Q: What chemical problem does this site on a gammaproteobacterial anti-sigma factor antagonist pose for a nanobody?

A: Its strands and loops mix acidic and amide side chains with small nonpolar patches. A binder has to cover those patches while giving nearby polar groups partners to replace the water they lose. Structures and outcomes here are computed, not measured, with each change's effect inferred from a predicted complex.

Q: The target sequence is: MNLDTQRHEDPAKSLLRVSMIGGLNTDTAPGFEATLNDAIAEDWQMVLLDMQALDYVSSAGLRVIFKAAKQLKSAGRSLAVANRQPQIEKVFQILQALPDMAVFSNDAELDEYLDAMQAKVRHHDNP

The starting nanobody is: QVQLVESGGGSVQAGGSLRLSCAASGRTSSLKAMAWFRQAPGKERENVAVIIFDRDFTYYAESVKGRFTISRDNAKNTVYLQMNSLKPEDTAVYYCAAKDKKGPISIRPENYDYWGQGTQVTVSS

The predicted pose of the binder on its target:
């Protein structure tokens, strides 16, 4: 089983998208953790895990994700997941699954969230 | 029992364009993805692009992002690679590959089940 990742940077939104391709299991989790640690060391408000090409996740893989989500939240930043396939959603549900991360069904939902956050910043200081 | 036939290779000057086609025949309903790989002399076969049939996802190698586009004509069981802004470094034999529904998606050549015989692309400076 393999896991490959691909980055897409959106500096205007302070967003790093990490596309996951393959499976996240005990064997691939250490390499993925290294990828997440590199992303955390950079200065992104949101790191988004795009799971559209992720066919498998184990509990070991989820622990890596949950650890990264907690680390980002403690720094005032966020980890998000998007585009989970039904079998991946089920694994998240079984493990009671979403502390400290945002979840998006698709890119349109993500875009609405980011637009709303930018609008709040512009209107926050009324006096 | 899937056969893949590439076409559209040839020679072009740097900056030019080519469009490769891969026609799939046989038990094509068993396929979940198709991909383009390439191999230059003395180098390992490398992924160029992947298209996954049951979702709206494409992958591109960093060296071709923004220049190459993979697409599918579902009615014809054909996948295309539009190659724009070609460089001499793109010179290689290009292979179409297909993956059946068993197992996870991959960009690794060892995880693809069916292969075409390849088509030569030569980009001169």
């Amino acid at each position: 089983m393999n896991l490959d990742t691909q980055r897409h940077e959106d500096p205007a939104k302070s967003l790093l998208r990490v596309s996951m391709i393959g499976g996240l299991n005990t064997d691939t989790a250490p390499g993925f953790e290294a990828t997440l640690n590199d992303a955390i060391a950079e200065d992104w408000q949101m790191v988004l895990l795009d799971m559209q090409a992720l066919d498998y996740v184990s509990s070991a893989g989820l622990r890596v994700i949950f650890k990264a989500a907690k680390q980002l939240k403690s720094a005032g930043r966020s980890l998000a997941v998007a585009n989970r396939q039904p079998q991946i959603e089920k694994v998240f549900q079984i493990l009671q699954a979403l502390p400290d991360m945002a979840v998006f069904s698709n890119d349109a939902e993500l875009d609405e969230y980011l637009d709303a956050m930018q609008a709040k910043v512009r209107h926050h200081d009324n006096p | 029992q899937v056969q893949l036939v590439e076409s559209g290779g040839g020679s072009v000057q740097a900056g030019g364009s080519l469009r490769l086609s891969c026609a799939a025949s046989g038990r094509t309903s068993s396929l979940k993805a198709m991909a383009w790989f390439r191999q230059a002399p003395g180098k390992e076969r490398e992924n160029v692009a992947v298209i996954i049939f049951d979702r709206d996802f494409t992958y591109y190698a960093e060296s071709v992002k923004g220049r190459f586009t993979i697409s599918r004509d579902n009615a014809k069981n054909t996948v295309y690679l539009q190659m724009n802004s070609l460089k001499p470094e793109d010179t290689a034999v290009y292979y179409c590959a297909a993956k059946d529904k068993k197992g996870p998606i991959s960009i690794r050549p060892e995880n693809y089940d069916y292969w075409g015989q390849g088509t030569q692309v030569t980009v001169s400076s």

How do they meet?

A: With each chain numbered sequentially, the binder's Lys32 in CDR1 and Arg55 in CDR2 form salt bridges with target Asp55, while Arg108 in CDR3 pairs with target Asp4. CDR2 also covers target Ile21, Gln52 and Ala53. Every substitution is in the binder, and each variant is compared with its parent, the best design so far.

Q: What does F57Y do?

A: The modelled interaction gets stronger, and this variant becomes the parent. In CDR2, Phe57 lies against target Ser19, Ile21, Gln52 and Ala53, whereas tyrosine keeps only Gln52 and Ala53. Its hydroxyl may suit the polar surroundings, but these contacts do not explain the gain.

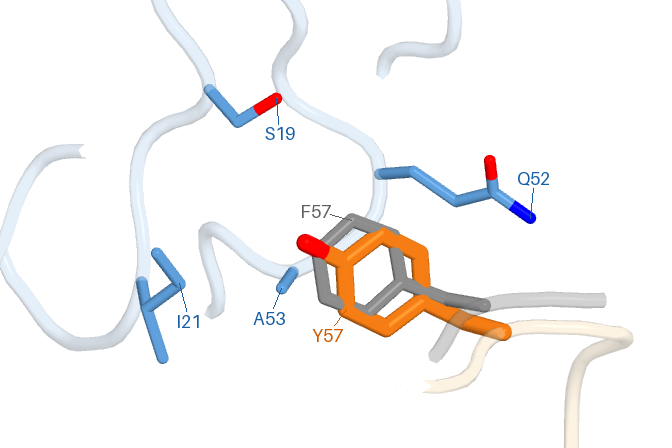
F57Y beside target Ser19, Ile21, Gln52 and Ala53, with the old side chain gray, the new one orange and the target blue. In every panel, a dashed line is a polar contact in that particular model; a bond that most other predictions lack is treated as absent in the text.

Q: What about A33S with I105P?

A: The pair is predicted to impair binding severely. Binder Ala33 in CDR1 has no steady target contact, but Ile105 in CDR3 touches target Asp55 and hydrogen-bonds to it through the backbone. Proline lacks a backbone NH, which might matter, though the variant has no reliable pose to inspect.

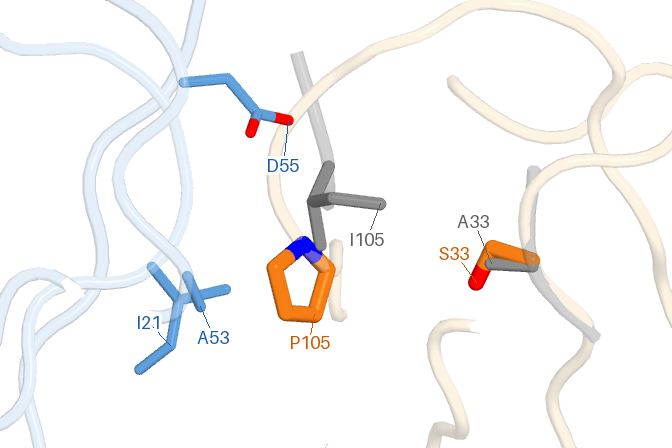
I105P and A33S overlaid on the parent's pose, with target Ile21, Ala53 and Asp55.

Q: And I105P alone?

A: It is computed to be highly unfavorable, again with no dependable placement. Proline is therefore enough to cause the loss in this parent, perhaps by removing the bond to target Asp55 or constraining the loop.

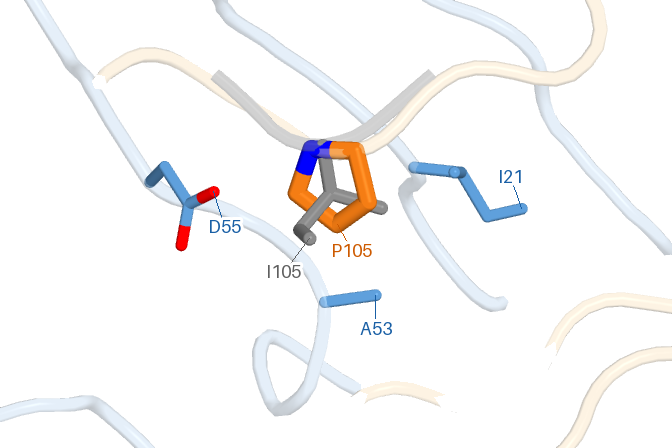
I105P overlaid on the parent's pose, with target Ile21, Ala53 and Asp55.

Q: How do I107Y and R108Y fare together?

A: The modelled interaction gets much weaker, and the binder's position becomes uncertain. In the parent's CDR3, Ile107 rests on target Asp4, while Arg108 pairs with that acid and touches target Asn2. Tyrosines cannot supply the positive charge and may crowd the strand, but their separate effects are unknown.

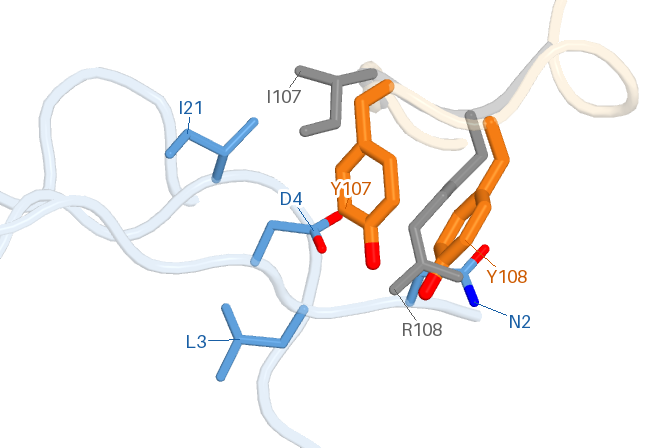
I107Y and R108Y overlaid on the parent's pose, with target Asn2, Leu3, Asp4 and Ile21.

Q: What happens with K99L and I105P?

A: Together they are predicted to improve binding, and both are carried forward. Pro105 stays against target Asp55 without the backbone hydrogen bond. Binder Arg108 adds packing on target Asp4, and binder Arg55 trades its hydrogen bond to target Gln85 for packing. Neither lysine nor leucine at CDR3 position 99 steadily touches the target. Since proline alone fares badly, leucine may help the loop accommodate it, though K99L is untested by itself.

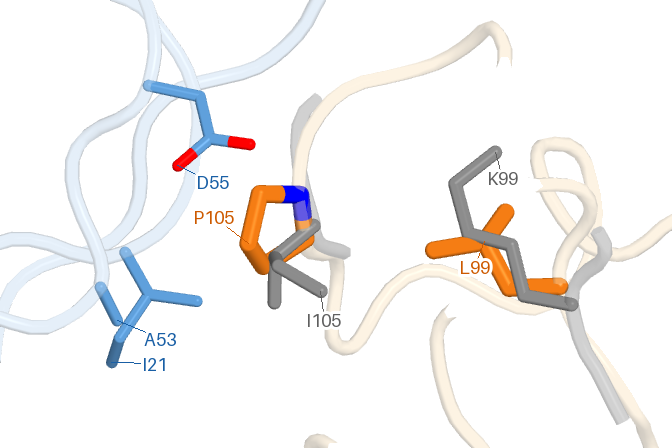
I105P and K99L, with target Ile21, Ala53 and Asp55.

Q: What comes of K32L with P105L?

A: This combination is computed to be strongly unfavorable. Leu32 only grazes target Asp55, where lysine makes a salt bridge. Leu105 keeps Asp55 and reaches target Ala53, but binder Pro104 leaves target Gly22. The missing charge and altered CDR3 packing are both plausible causes.

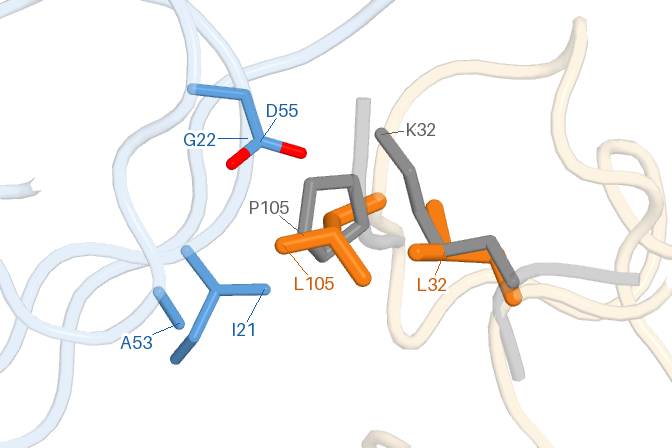
P105L and K32L, with target Ile21, Gly22, Ala53 and Asp55.

Q: And K32R with G103R?

A: The modelled interaction weakens sharply. Arg32 preserves the salt bridge to target Asp55, which CDR3 position 103 merely brushes as either glycine or arginine. Binder Lys65 gains a hydrogen bond to target His8 and Pro105 reaches target Ala53, yet Pro104 again loses target Gly22. Keeping the charge pair is not sufficient here, and replacing the flexible glycine may disturb the loop.

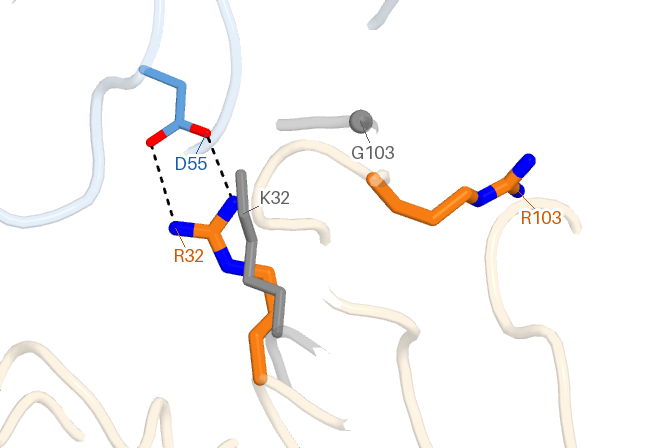
K32R and G103R near target Asp55.

Q: What is the effect of R55Y?

A: It is predicted to impair binding greatly, leaving no trustworthy pose. Binder Arg55 pairs with target Asp55, hydrogen-bonds to the backbone of target Gln52, and lies along Gln52 and Gln85. A neutral, rigid ring probably cannot reproduce that combination.

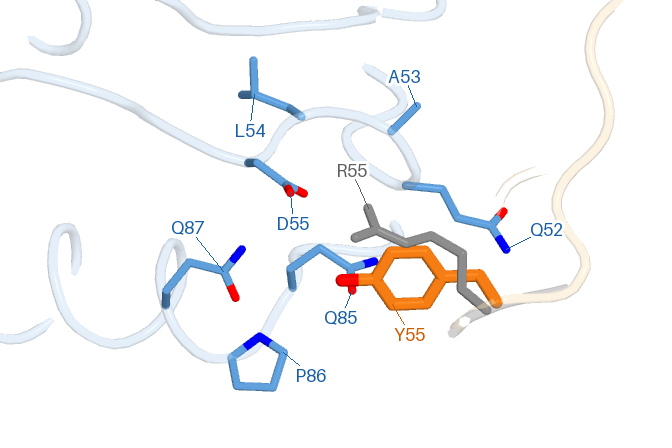
R55Y overlaid on the parent's pose, with target residues including Gln52, Asp55 and Gln85.

Q: How about R55K with S106G?

A: These are computed to be very unfavorable, and the complex is not confidently placed. Lysine keeps the charge but lacks arginine's broad guanidinium group, so it may not reach both target Asp55 and the Gln52 backbone. Binder Ser106 hardly meets target Ile21, but glycine could loosen CDR3, so either substitution may be responsible.

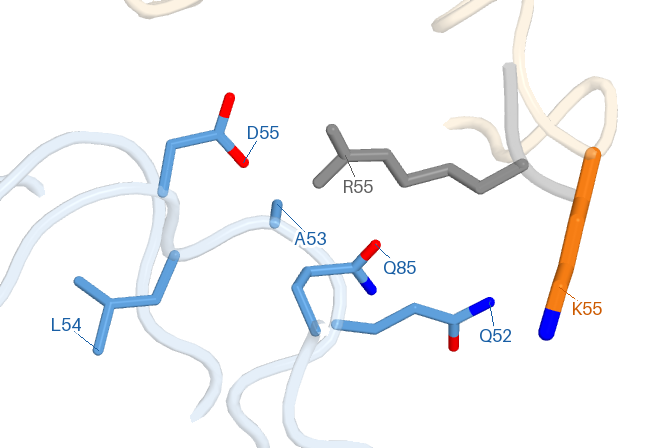
R55K overlaid on the parent's pose, with target residues including Gln52, Asp55 and Gln85.

Q: What do Y57M and P104V give?

A: A far weaker modelled interaction, without a reliable arrangement. In the parent, binder Tyr57 covers target Gln52 and Ala53, and binder Pro104 meets target Gly22 and Tyr56. Losing the flat aromatic face, the proline's loop constraint, or both could account for it.

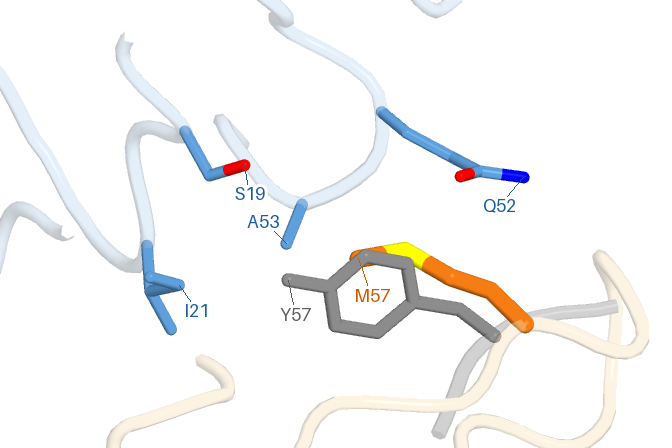
Y57M beside target Ser19, Ile21, Gln52 and Ala53.

Q: What about A33S with Y59I?

A: The pair is computed to be favorable and joins the parent. In CDR2, Tyr59 touches target Gln6 and Ile21, while isoleucine keeps just Ile21, a reasonable nonpolar match. Binder Pro105 also gains target Ala53. Ser33, like alanine, makes no steady target contact, but could influence the loops, so neither substitution gets sole credit.

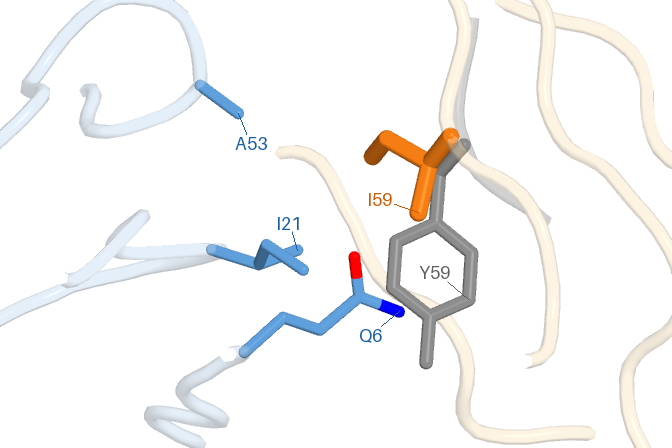
Y59I beside target Gln6, Ile21 and Ala53.

Q: How do D56S and S106V turn out?

A: Predicted binding is badly impaired, and no clear pose emerges. In this parent, binder Asp56 in CDR2 has no steady target contact and Ser106 only skims target Ile21. The contacts do not explain the loss, which may involve loop shape.

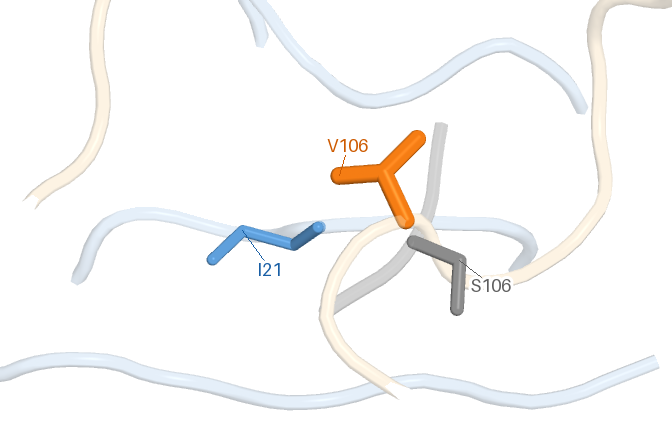
S106V overlaid on the parent's pose, with target Ile21.

Q: What does P104T do?

A: The modelled interaction is essentially unchanged, so the parent keeps proline. Threonine sits against target Gly22 just as proline does, suggesting that this contact does not require the ring.

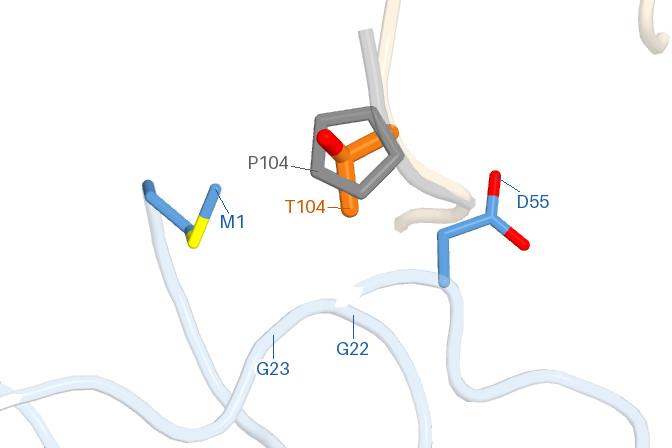
P104T beside target Met1, Gly22, Gly23 and Asp55.

Q: And Y57F with P105I?

A: Restoring these starting residues is computed to be highly unfavorable. In the current parent, binder Tyr57 hydrogen-bonds to target Asp50. Phenylalanine cannot, and although it keeps target Gln52, both it and binder Ile52 lose target Ala53. Ile105 retains proline's contacts and recovers the backbone bond to target Asp55, while binder Arg55 and Lys65 gain hydrogen bonds to target Gln85 and His8. Those gains apparently do not compensate, though the two reversions cannot be separated.

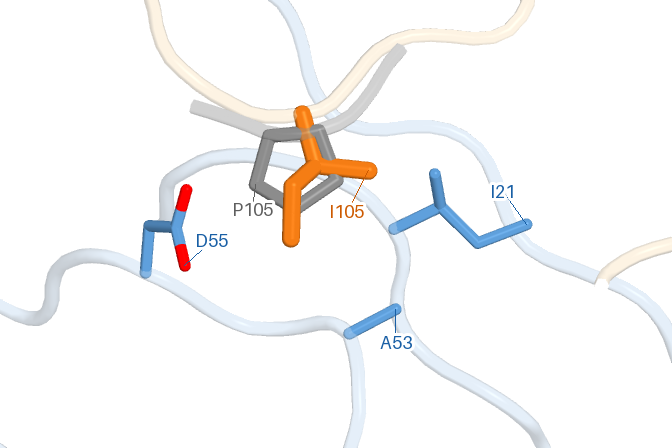
P105I beside target Ile21, Ala53 and Asp55.

Q: What happens with I52Q?

A: The modelled interaction gets much weaker. Binder Ile52 in CDR2 rests on target Ala53, whereas glutamine finds no steady contact. Binder Arg55 gains a hydrogen bond to target Gln85 and Pro104 reaches target Asp55, but a polar amide seems a poor cover for alanine's methyl group.

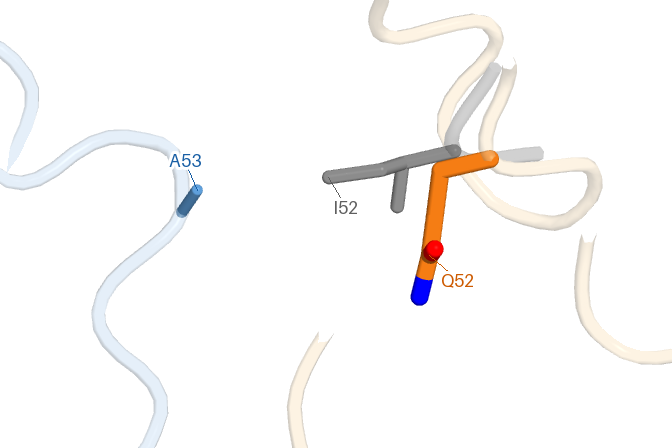
I52Q beside target Ala53.

Q: What about Y57T?

A: It is predicted to impair binding. Threonine touches and hydrogen-bonds to target Gln52, but gives up tyrosine's bond to target Asp50 and its packing on Ala53. A hydroxyl on so short a side chain probably lacks the needed reach.

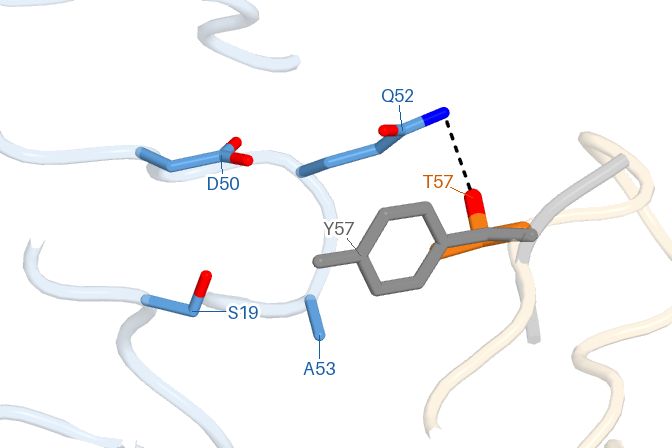
Y57T beside target Ser19, Asp50, Gln52 and Ala53.

Q: Which design comes out best overall?

A: The one carrying A33S, F57Y, Y59I, K99L and I105P. Its modelled interaction is much stronger than the starting design's, and its interface is confidently predicted.

Its sequence is: QVQLVESGGGSVQAGGSLRLSCAASGRTSSLKSMAWFRQAPGKERENVAVIIFDRDYTIYAESVKGRFTISRDNAKNTVYLQMNSLKPEDTAVYYCAALDKKGPPSIRPENYDYWGQGTQVTVSS

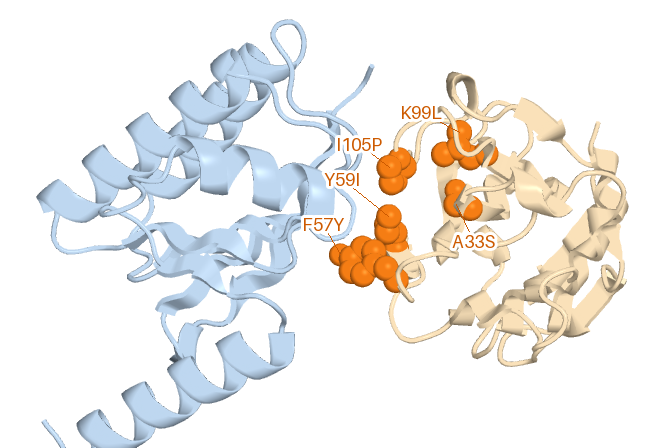
The final complex, with the target pale blue, the binder pale orange and the side chains that differ from the start as orange spheres.

Q: What does this target want from a binder?

A: The predictions favor positive side chains at its acids: binder Lys32 and Arg55 at target Asp55, and binder Arg108 at target Asp4. They favor nonpolar cover, with binder Ile52 and Pro105 on target Ala53, and binder Ile59 and Ile107 on target Ile21. Tyrosine suits binder position 57, spanning target Gln52 and Ala53 and reaching Asp50. Binder position 104 accepts proline or threonine against target Gly22. The binder's Tyr60 backbone and Asn111 add hydrogen bonds to target Gln6 and Asn2, though neither is varied.

In the binder, the predictions argue against glutamine at 52, tyrosine at 55, threonine at 57, and proline at 105 without the accompanying Leu99. Changes to Lys32, Arg108 and loop residues 56, 103 and 106 also call for caution, although the evidence there comes only from paired substitutions.